# Tuning a minibinder against an IS200/IS605 family transposase

A β-strand offers backbone hydrogen bonds that almost any other strand could satisfy, so recognizing one depends on the side chains around it. The site studied here, on an IS200/IS605 family transposase from an Acidobacteriota bacterium, sets such a strand among helices and loops that mix aromatic, aliphatic and charged residues. A binder has to suit all of these at once.

Target sequence: MPNTYFNLQFHLVFSTQGRHPWISDDWREAMWAYMGGICRNRGAIALAVGGIAEHAHMLVGFKPTHRLCDLIREIKGGSSEWVHTVQNAPWFDWQDGYAAFSVSASQVPAVRKYILNQETHHLTVSPRDELLQLIQRHGISLDARFIL

Starting minibinder, 72 residues: GKEIIKYFEIEIKGRIKVAYIAKDDDGKFHVYAYEFGPDSDEPDPATYKEEVFDSEEDAKKLIAKHIEEFIQ

In silico complex, binder last:
Amino acid sequence: MPNTYFNLQFHLVFSTQGRHPWISDDWREAMWAYMGGICRNRGAIALAVGGIAEHAHMLVGFKPTHRLCDLIREIKGGSSEWVHTVQNAPWFDWQDGYAAFSVSASQVPAVRKYILNQETHHLTVSPRDELLQLIQRHGISLDARFIL
Amino acid sequence: GKEIIKYFEIEIKGRIKVAYIAKDDDGKFHVYAYEFGPDSDEPDPATYKEEVFDSEEDAKKLIAKHIEEFIQ
Repeated sequence: MPNTYFNLQFHLVFSTQGRHPWISDDWREAMWAYMGGICRNRGAIALAVGGIAEHAHMLVGFKPTHRLCDLIREIKGGSSEWVHTVQNAPWFDWQDGYAAFSVSASQVPAVRKYILNQETHHLTVSPRDELLQLIQRHGISLDARFIL
Repeated sequence: GKEIIKYFEIEIKGRIKVAYIAKDDDGKFHVYAYEFGPDSDEPDPATYKEEVFDSEEDAKKLIAKHIEEFIQ
């Protein structure tokens, strides 16, 4: 079938080392923009980038030729270098690990809104509890089909 | 070819764990699960699993089980 389509979006989640609140209010938005630029340089598209001092969320559109682990490694490495050199914060590091959830076309607006509203303060939730909540959200919301 | 309809990937302790559902041209649903290191281009063959279902709901049940096992 010659009608393969590039309509594959992913919600990505990863945290600072030890969940230290190192992503400063002062440059957080610049960091999100920089991470979006890394995606663009690799032929992907960041539909949303957000987070708080302890973690990042991204909604990224991928081509079939991308490997998630390779792109995420480049995002983490490039953003870490940016923090070290541009923001003069050499102690900054990302925790090893990430989660990635496919997002249907119908769910993109809701996931984008969730990512862009991450700065709303809320009760501290453990990384495991947050991951379980995201799995439940995406498991319920992931019935829509993608065409690659 | 196959259409990917649900995909999950997580990196834990230096291993990458993948589970996804693909629908084939006959309408069957393939559930894949496998693991590999972050620098590896190939899955660890000992971890590779594939099952085929007529039902998307049965495929979703299996992938949810794989995902729960990944995060333990």

All structures and outcomes here come from computation, with no assay behind them.

In the starting model, the binder's first strand pairs with the target strand running from Y98 to S102. The binder's helix rests against target L131 and I135, and a binder loop reaches target R67 and R73. Each trial makes one or more swaps in the parent sequence, the best design up to that point, and is compared with it.

## Trial 1: E9D/E11I

E9D/E11I is expected to reduce affinity sharply. Both glutamates lie on the binder's first strand, where their backbones pair with target A100 and Y98. Binder E9 also packs against target L68 and Y98 and hydrogen-bonds to the latter, while E11 lies against target G97 and Y98. The variant has no reliable pose. Aspartate shortens one side chain and isoleucine makes the other branched and nonpolar, but their effects cannot be separated.

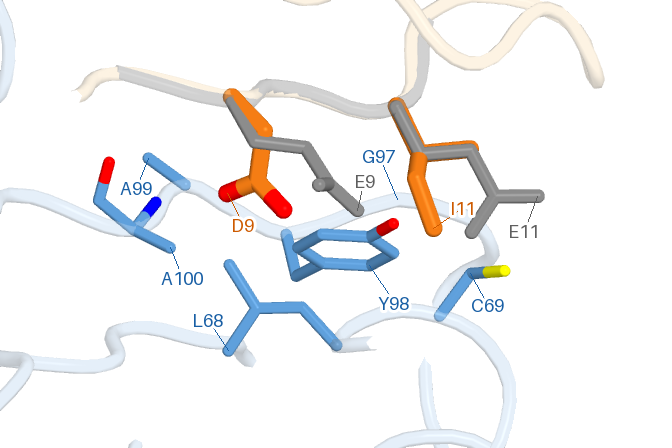
E9D/E11I laid onto the parent's pose near target L68, Y98 and A100, with old side chains gray, new ones orange and target residues blue. Only one of the repeated predictions is pictured each time, with dashes for its possible hydrogen bonds; the description keeps to bonds found in a majority of the models.

## Trial 2: I71R

With I71R, predicted affinity falls steeply. In the parent sequence, I71 on the binder's helix packs against target L131. Arginine brings a long, charged side chain to this nonpolar contact, which may explain why the variant cannot be placed with confidence.

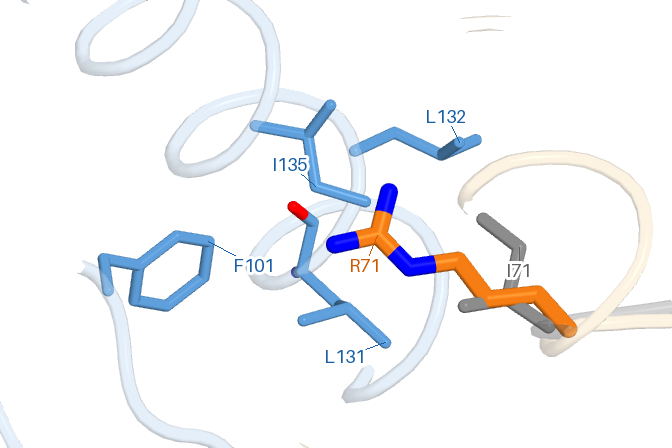
I71R laid onto the parent's pose, with target F101, L131, L132 and I135.

## Trial 3: I4Y/E11W

I4Y/E11W scores far below the parent sequence. Binder I4, early in the first strand, has no consistent target contact at this stage, whereas E11 sits within the strand pairing at target G97 and Y98. Two large aromatics arrive together and no dependable pose results, so either could be responsible.

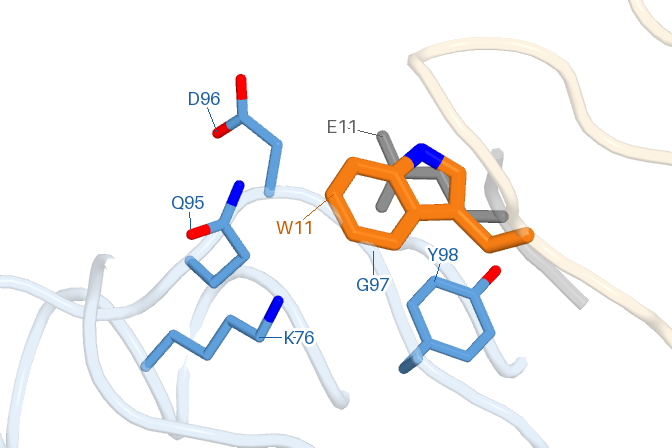
E11W laid onto the parent's pose, with target K76, Q95, D96, G97 and Y98.

## Trial 4: Y7L

Y7L is predicted to be deleterious. Binder Y7 packs against target F10 and L68 and hydrogen-bonds to target S102, partly backbone to backbone. Leucine is still hydrophobic, yet the variant's placement is uncertain. This suggests that the size and flat ring of tyrosine matter beyond simple hydrophobicity.

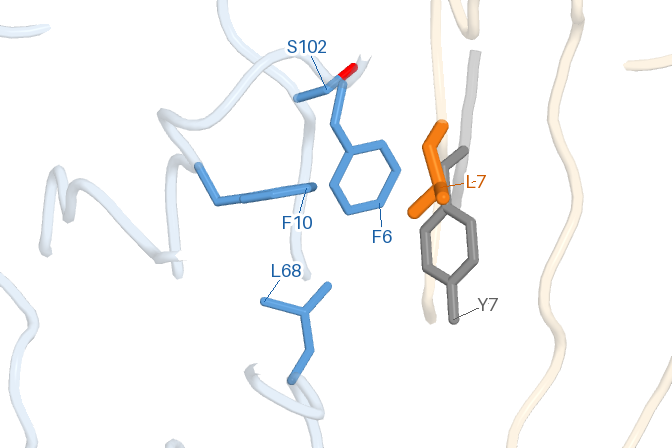
Y7L with target F6, F10, L68 and S102.

## Trial 5: I10N

Predicted affinity drops a long way with I10N. Binder I10 sits in the paired strand and packs on the small nonpolar side chain of target A99. Asparagine is polar and less inclined to form a β-strand, and either property could account for the lack of a well-defined complex.

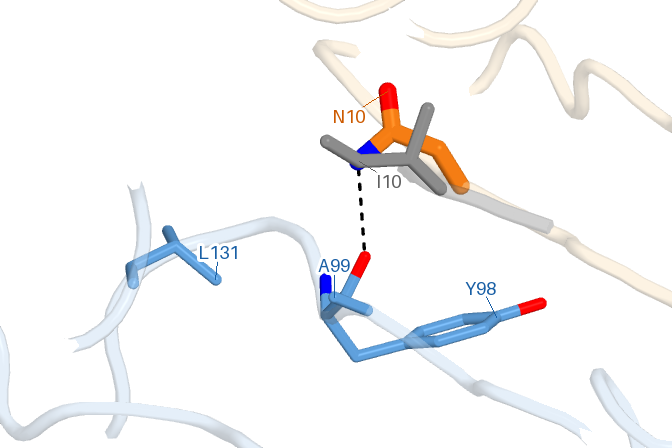
I10N with target Y98, A99 and L131.

## Trial 6: F29I

F29I is expected to reduce affinity. Binder F29, on the third strand, makes no lasting contact with the target, and the variant yields no trustworthy pose. The contacts do not explain the result, though the ring may support the binder's own fold.

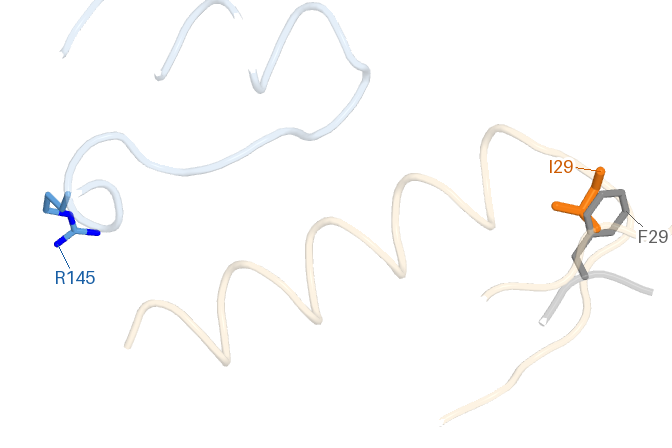
F29I with target R145.

## Trial 7: E9Q

E9Q scores well below the parent sequence, a large loss for a conservative swap. Glutamine keeps the length with which binder E9 reaches target L68 and Y98, but replaces the carboxylate with a neutral amide. No reliable pose emerges. The charge, or the way the carboxylate hydrogen-bonds to target Y98, probably matters here.

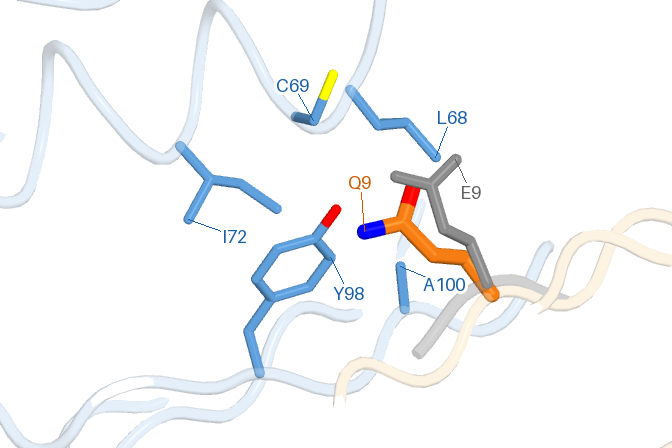
E9Q laid onto the parent's pose, with target L68, C69, I72, Y98 and A100.

## Trial 8: S40D/E42Q

S40D/E42Q is expected to enhance affinity, and the variant becomes the parent sequence. Both positions lie in a binder loop. D40 keeps the backbone hydrogen bond that serine made to target R67, and position 42 has no steady contact before or after. Elsewhere, binder Y34 gains packing on target M1, while binder D41 loses its salt bridge to target R67.

The pair moves a negative charge along the loop, which may suit the nearby arginine. The contacts offer no clear explanation, however, and neither swap can be credited alone.

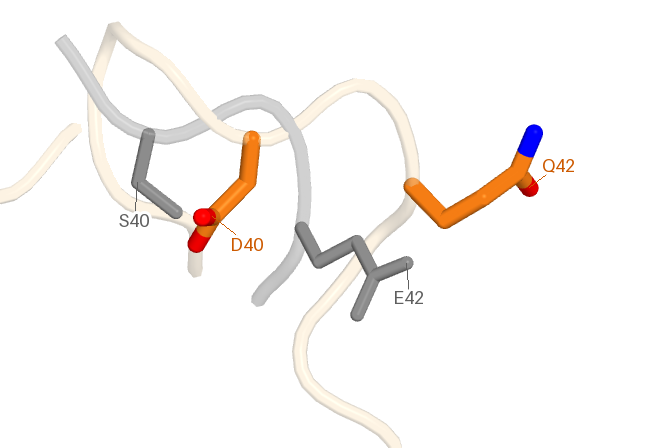
S40D/E42Q, with no target residue close enough to be drawn.

## Trial 9: Y7R

Y7R is predicted to be strongly deleterious. It replaces the binder ring lying against target F10 and L68 with a flexible, positively charged chain, and the complex is no longer confidently modelled. Like leucine, arginine seems a poor substitute for an aromatic face.

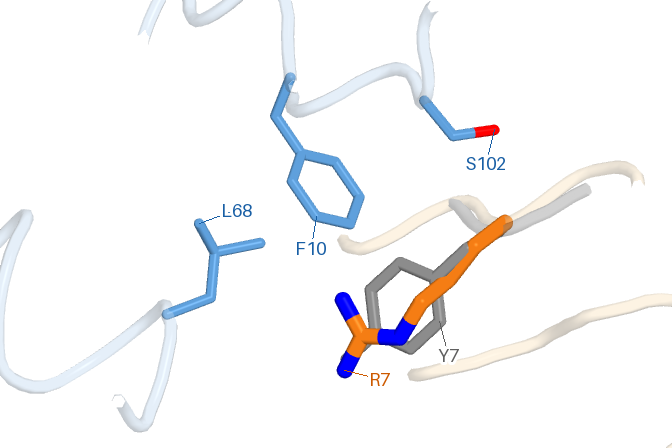
Y7R with target F10, L68 and S102.

## Trial 10: I4T

With I4T, predicted affinity falls sharply. In the current parent sequence, binder I4 packs against target L8. Threonine keeps the β-branch but is smaller and carries a hydroxyl, and the variant has no settled pose. Even this end of the strand appears to need nonpolar bulk.

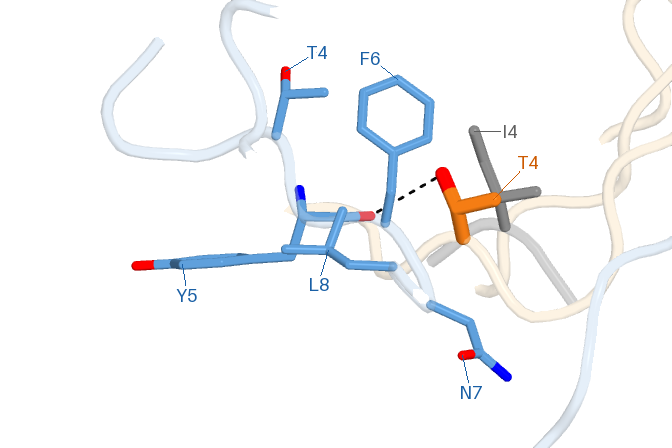
I4T with target T4, Y5, F6, N7 and L8.

## Trial 11: A64G

A64G scores above the parent sequence and is carried forward. Position 64, on the binder's helix, only grazes the target loop of I140, S141 and L142, whether it holds alanine or glycine. The gains come farther along the helix: binder E68 hydrogen-bonds to the backbone of target D143, and binder I71 packs on target F146. Glycine usually costs a helix some stability, but removing the methyl group may let this one settle better against the target.

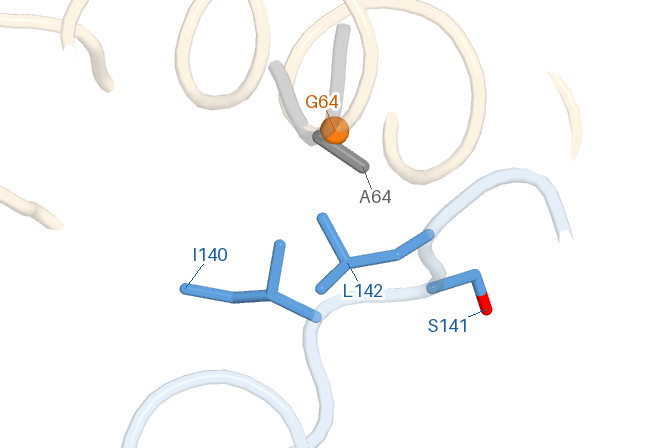
A64G with target I140, S141 and L142.

## Trial 12: Y7R

Y7R, now made alongside G64, is again expected to reduce affinity greatly. Binder Y7 here packs against target F6 as well as F10 and L68, and the arginine variant finds no convincing pose. The added helix contacts do not seem to compensate for losing the ring.

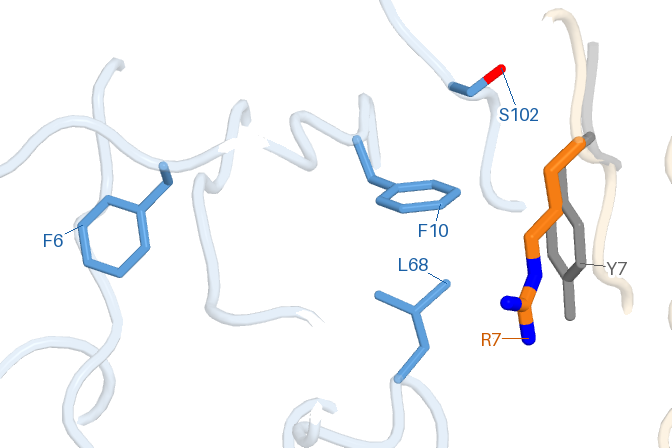
Y7R with target F6, F10, L68 and S102.

## Trial 13: G64N

G64N brings a large fall in predicted affinity. The asparagine makes a new hydrogen bond to the backbone of target G139, but the surrounding contacts rearrange. Binder E68 loses its hydrogen bond to target D143 and its packing on F146, and binder K6 leaves target I140. In their place, binder E68 touches target S141 and binder I71 touches target L142.

Glycine ranks above both alanine and asparagine, which suggests that leaving room here is worth more than adding a hydrogen bond.

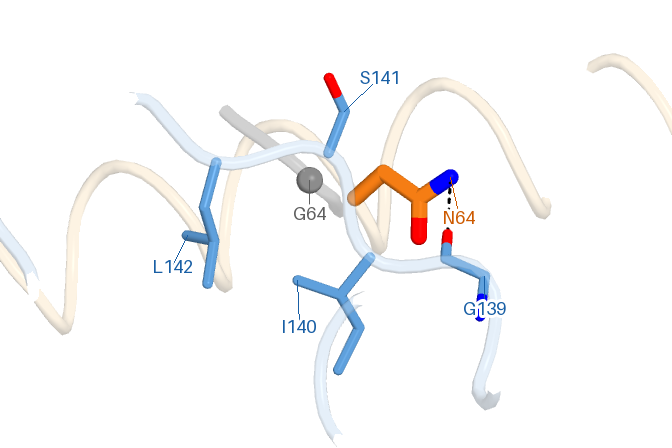
G64N with target G139, I140, S141 and L142.

## Trial 14: I71T

I71T is predicted to be deleterious. Binder I71 packs on target L131 and F146 and makes a backbone hydrogen bond to target R128, whereas threonine keeps only the L131 contact. Binder E68 also loses its contacts with target L142 and D143. New contacts form between binder F8 and target L131, binder E9 and the backbone of target C69, and binder I16 and target Y98, but they do not make up the difference. Together with I71R, this points to a need for a sizeable nonpolar side chain.

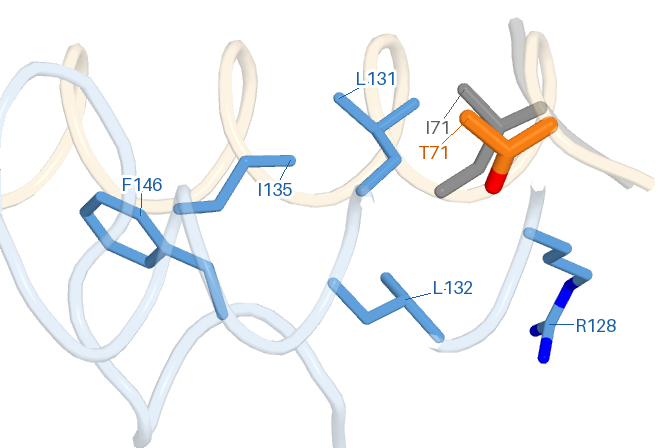
I71T with target R128, L131, L132, I135 and F146.

## Trial 15: I67V

Predicted affinity rises with I67V, which joins the parent sequence. Valine, one carbon smaller, keeps the binder helix packed on target I135 and I140. Binder F8 now reaches those same two residues and binder I10 reaches target L131, although binder E68 loses its packing on target L142. The smaller side chain plausibly gives the binder's strand better access to this hydrophobic surface.

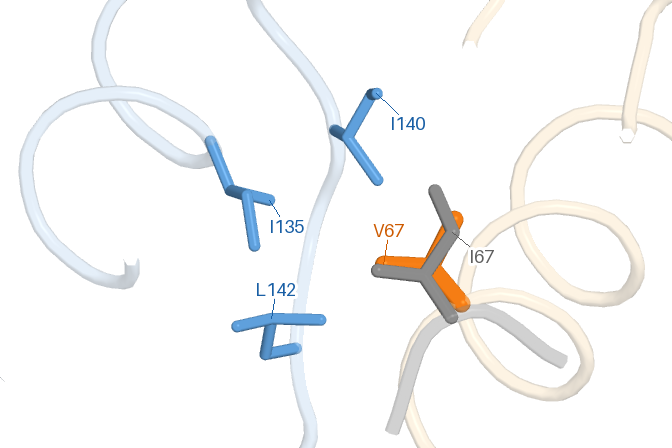
I67V with target I135, I140 and L142.

## Trial 16: I4T

I4T, made alongside V67, scores far below the parent sequence. This time a pose is available: threonine keeps the contact that binder I4 makes with target F6 and adds target L8. Farther away, binder F36 loses its packing on target R67 and C69, while binder E68 regains target L142. The local contacts do not explain so large a loss, which may reflect a polar group among nonpolar neighbors or a shift in the binder's sheet.

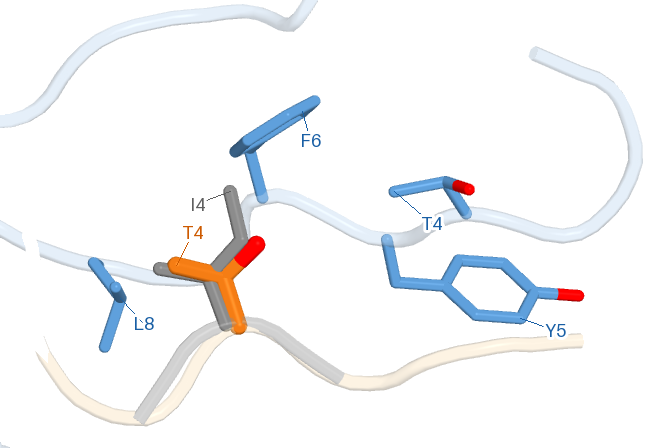
I4T with target T4, Y5, F6 and L8.

## Trial 17: Y7R

In the V67 background, Y7R is expected to reduce affinity severely. The arginine keeps the hydrogen bonds to target S102 and the packing on target F10, but loses target L68. Binder F36 also leaves target R67, and binder E68 gains target L142. Since the pairing at S102 survives, the likely cost lies in the side chain, which no longer spans both hydrophobic partners.

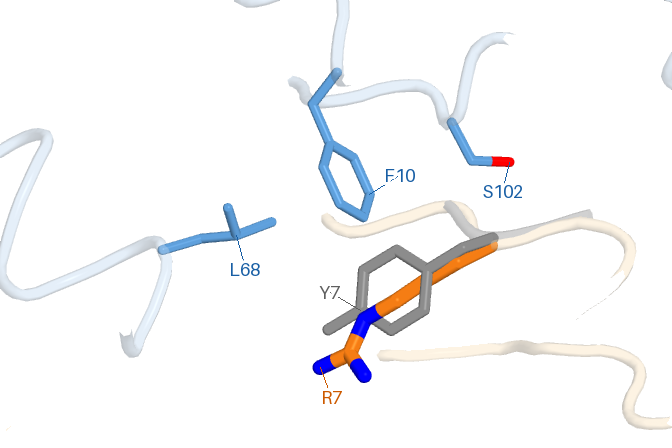
Y7R with target F10, L68 and S102.

## Trial 18: I4T/Y7R

I4T/Y7R is predicted to be strongly deleterious. It replaces both the binder isoleucine against target F6 and the binder tyrosine against target F10 and L68, and no reliable pose remains. Each swap scores far below this parent sequence alone, and neither rescues the other.

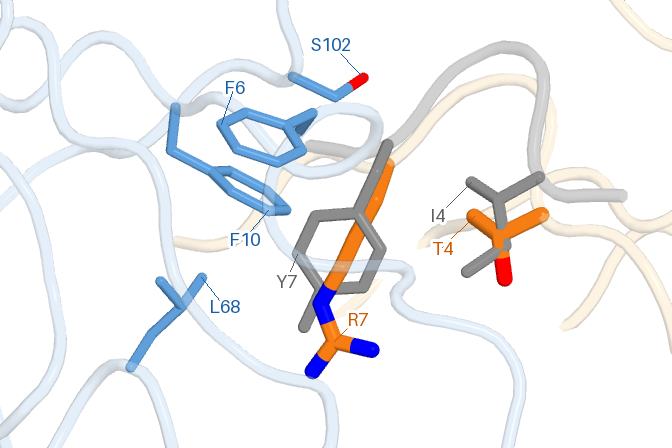
I4T/Y7R with target F6, F10, L68 and S102.

## The resulting design: S40D/E42Q/A64G/I67V

The best design carries S40D/E42Q/A64G/I67V. Its interface is confidently modelled, and its predicted affinity is far above that of the starting minibinder.

Final sequence: GKEIIKYFEIEIKGRIKVAYIAKDDDGKFHVYAYEFGPDDDQPDPATYKEEVFDSEEDAKKLIGKHVEEFIQ

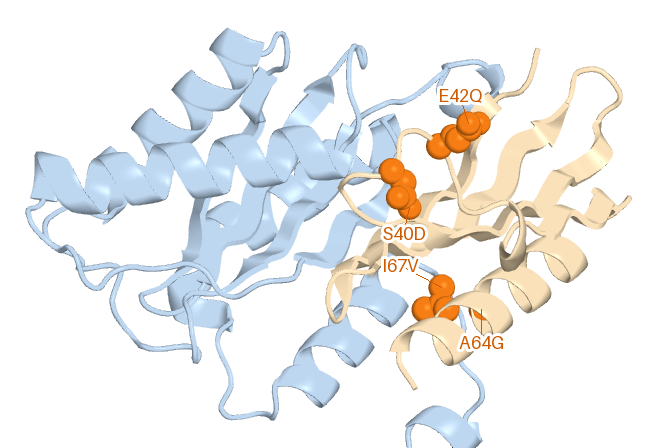
The whole final complex, with the target pale blue, the binder pale orange and side chains that differ from the start as orange spheres.

## What this target wants from a binder

The predictions favor a binder strand whose backbone pairs with target Y98, A100 and S102 through positions 11, 9 and 7. Along it, they prefer isoleucine at 4 against target F6, the tyrosine ring at 7 across target F10 and L68, glutamate at 9 beside target Y98, and isoleucine at 10 against target A99 and L131. Binder F8 adds packing on target F101, I135 and I140, but is never varied. Binder E11 changes only in double swaps, so its own requirements remain open.

On the binder's helix, the predictions favor glycine at 64 beside the target loop, the compact valine at 67 against target I135 and I140, and isoleucine at 71 against target L131 and F146. With these in place, binder E68 hydrogen-bonds to the backbone of target D143. In the binder loop near target R67, D40 and Q42 are favored as a pair.

The swaps to avoid, by these predictions, put polar or charged side chains at binder positions 4, 7, 10 and 71, remove the ring at 7 or 29, neutralize E9, or add bulk at 64.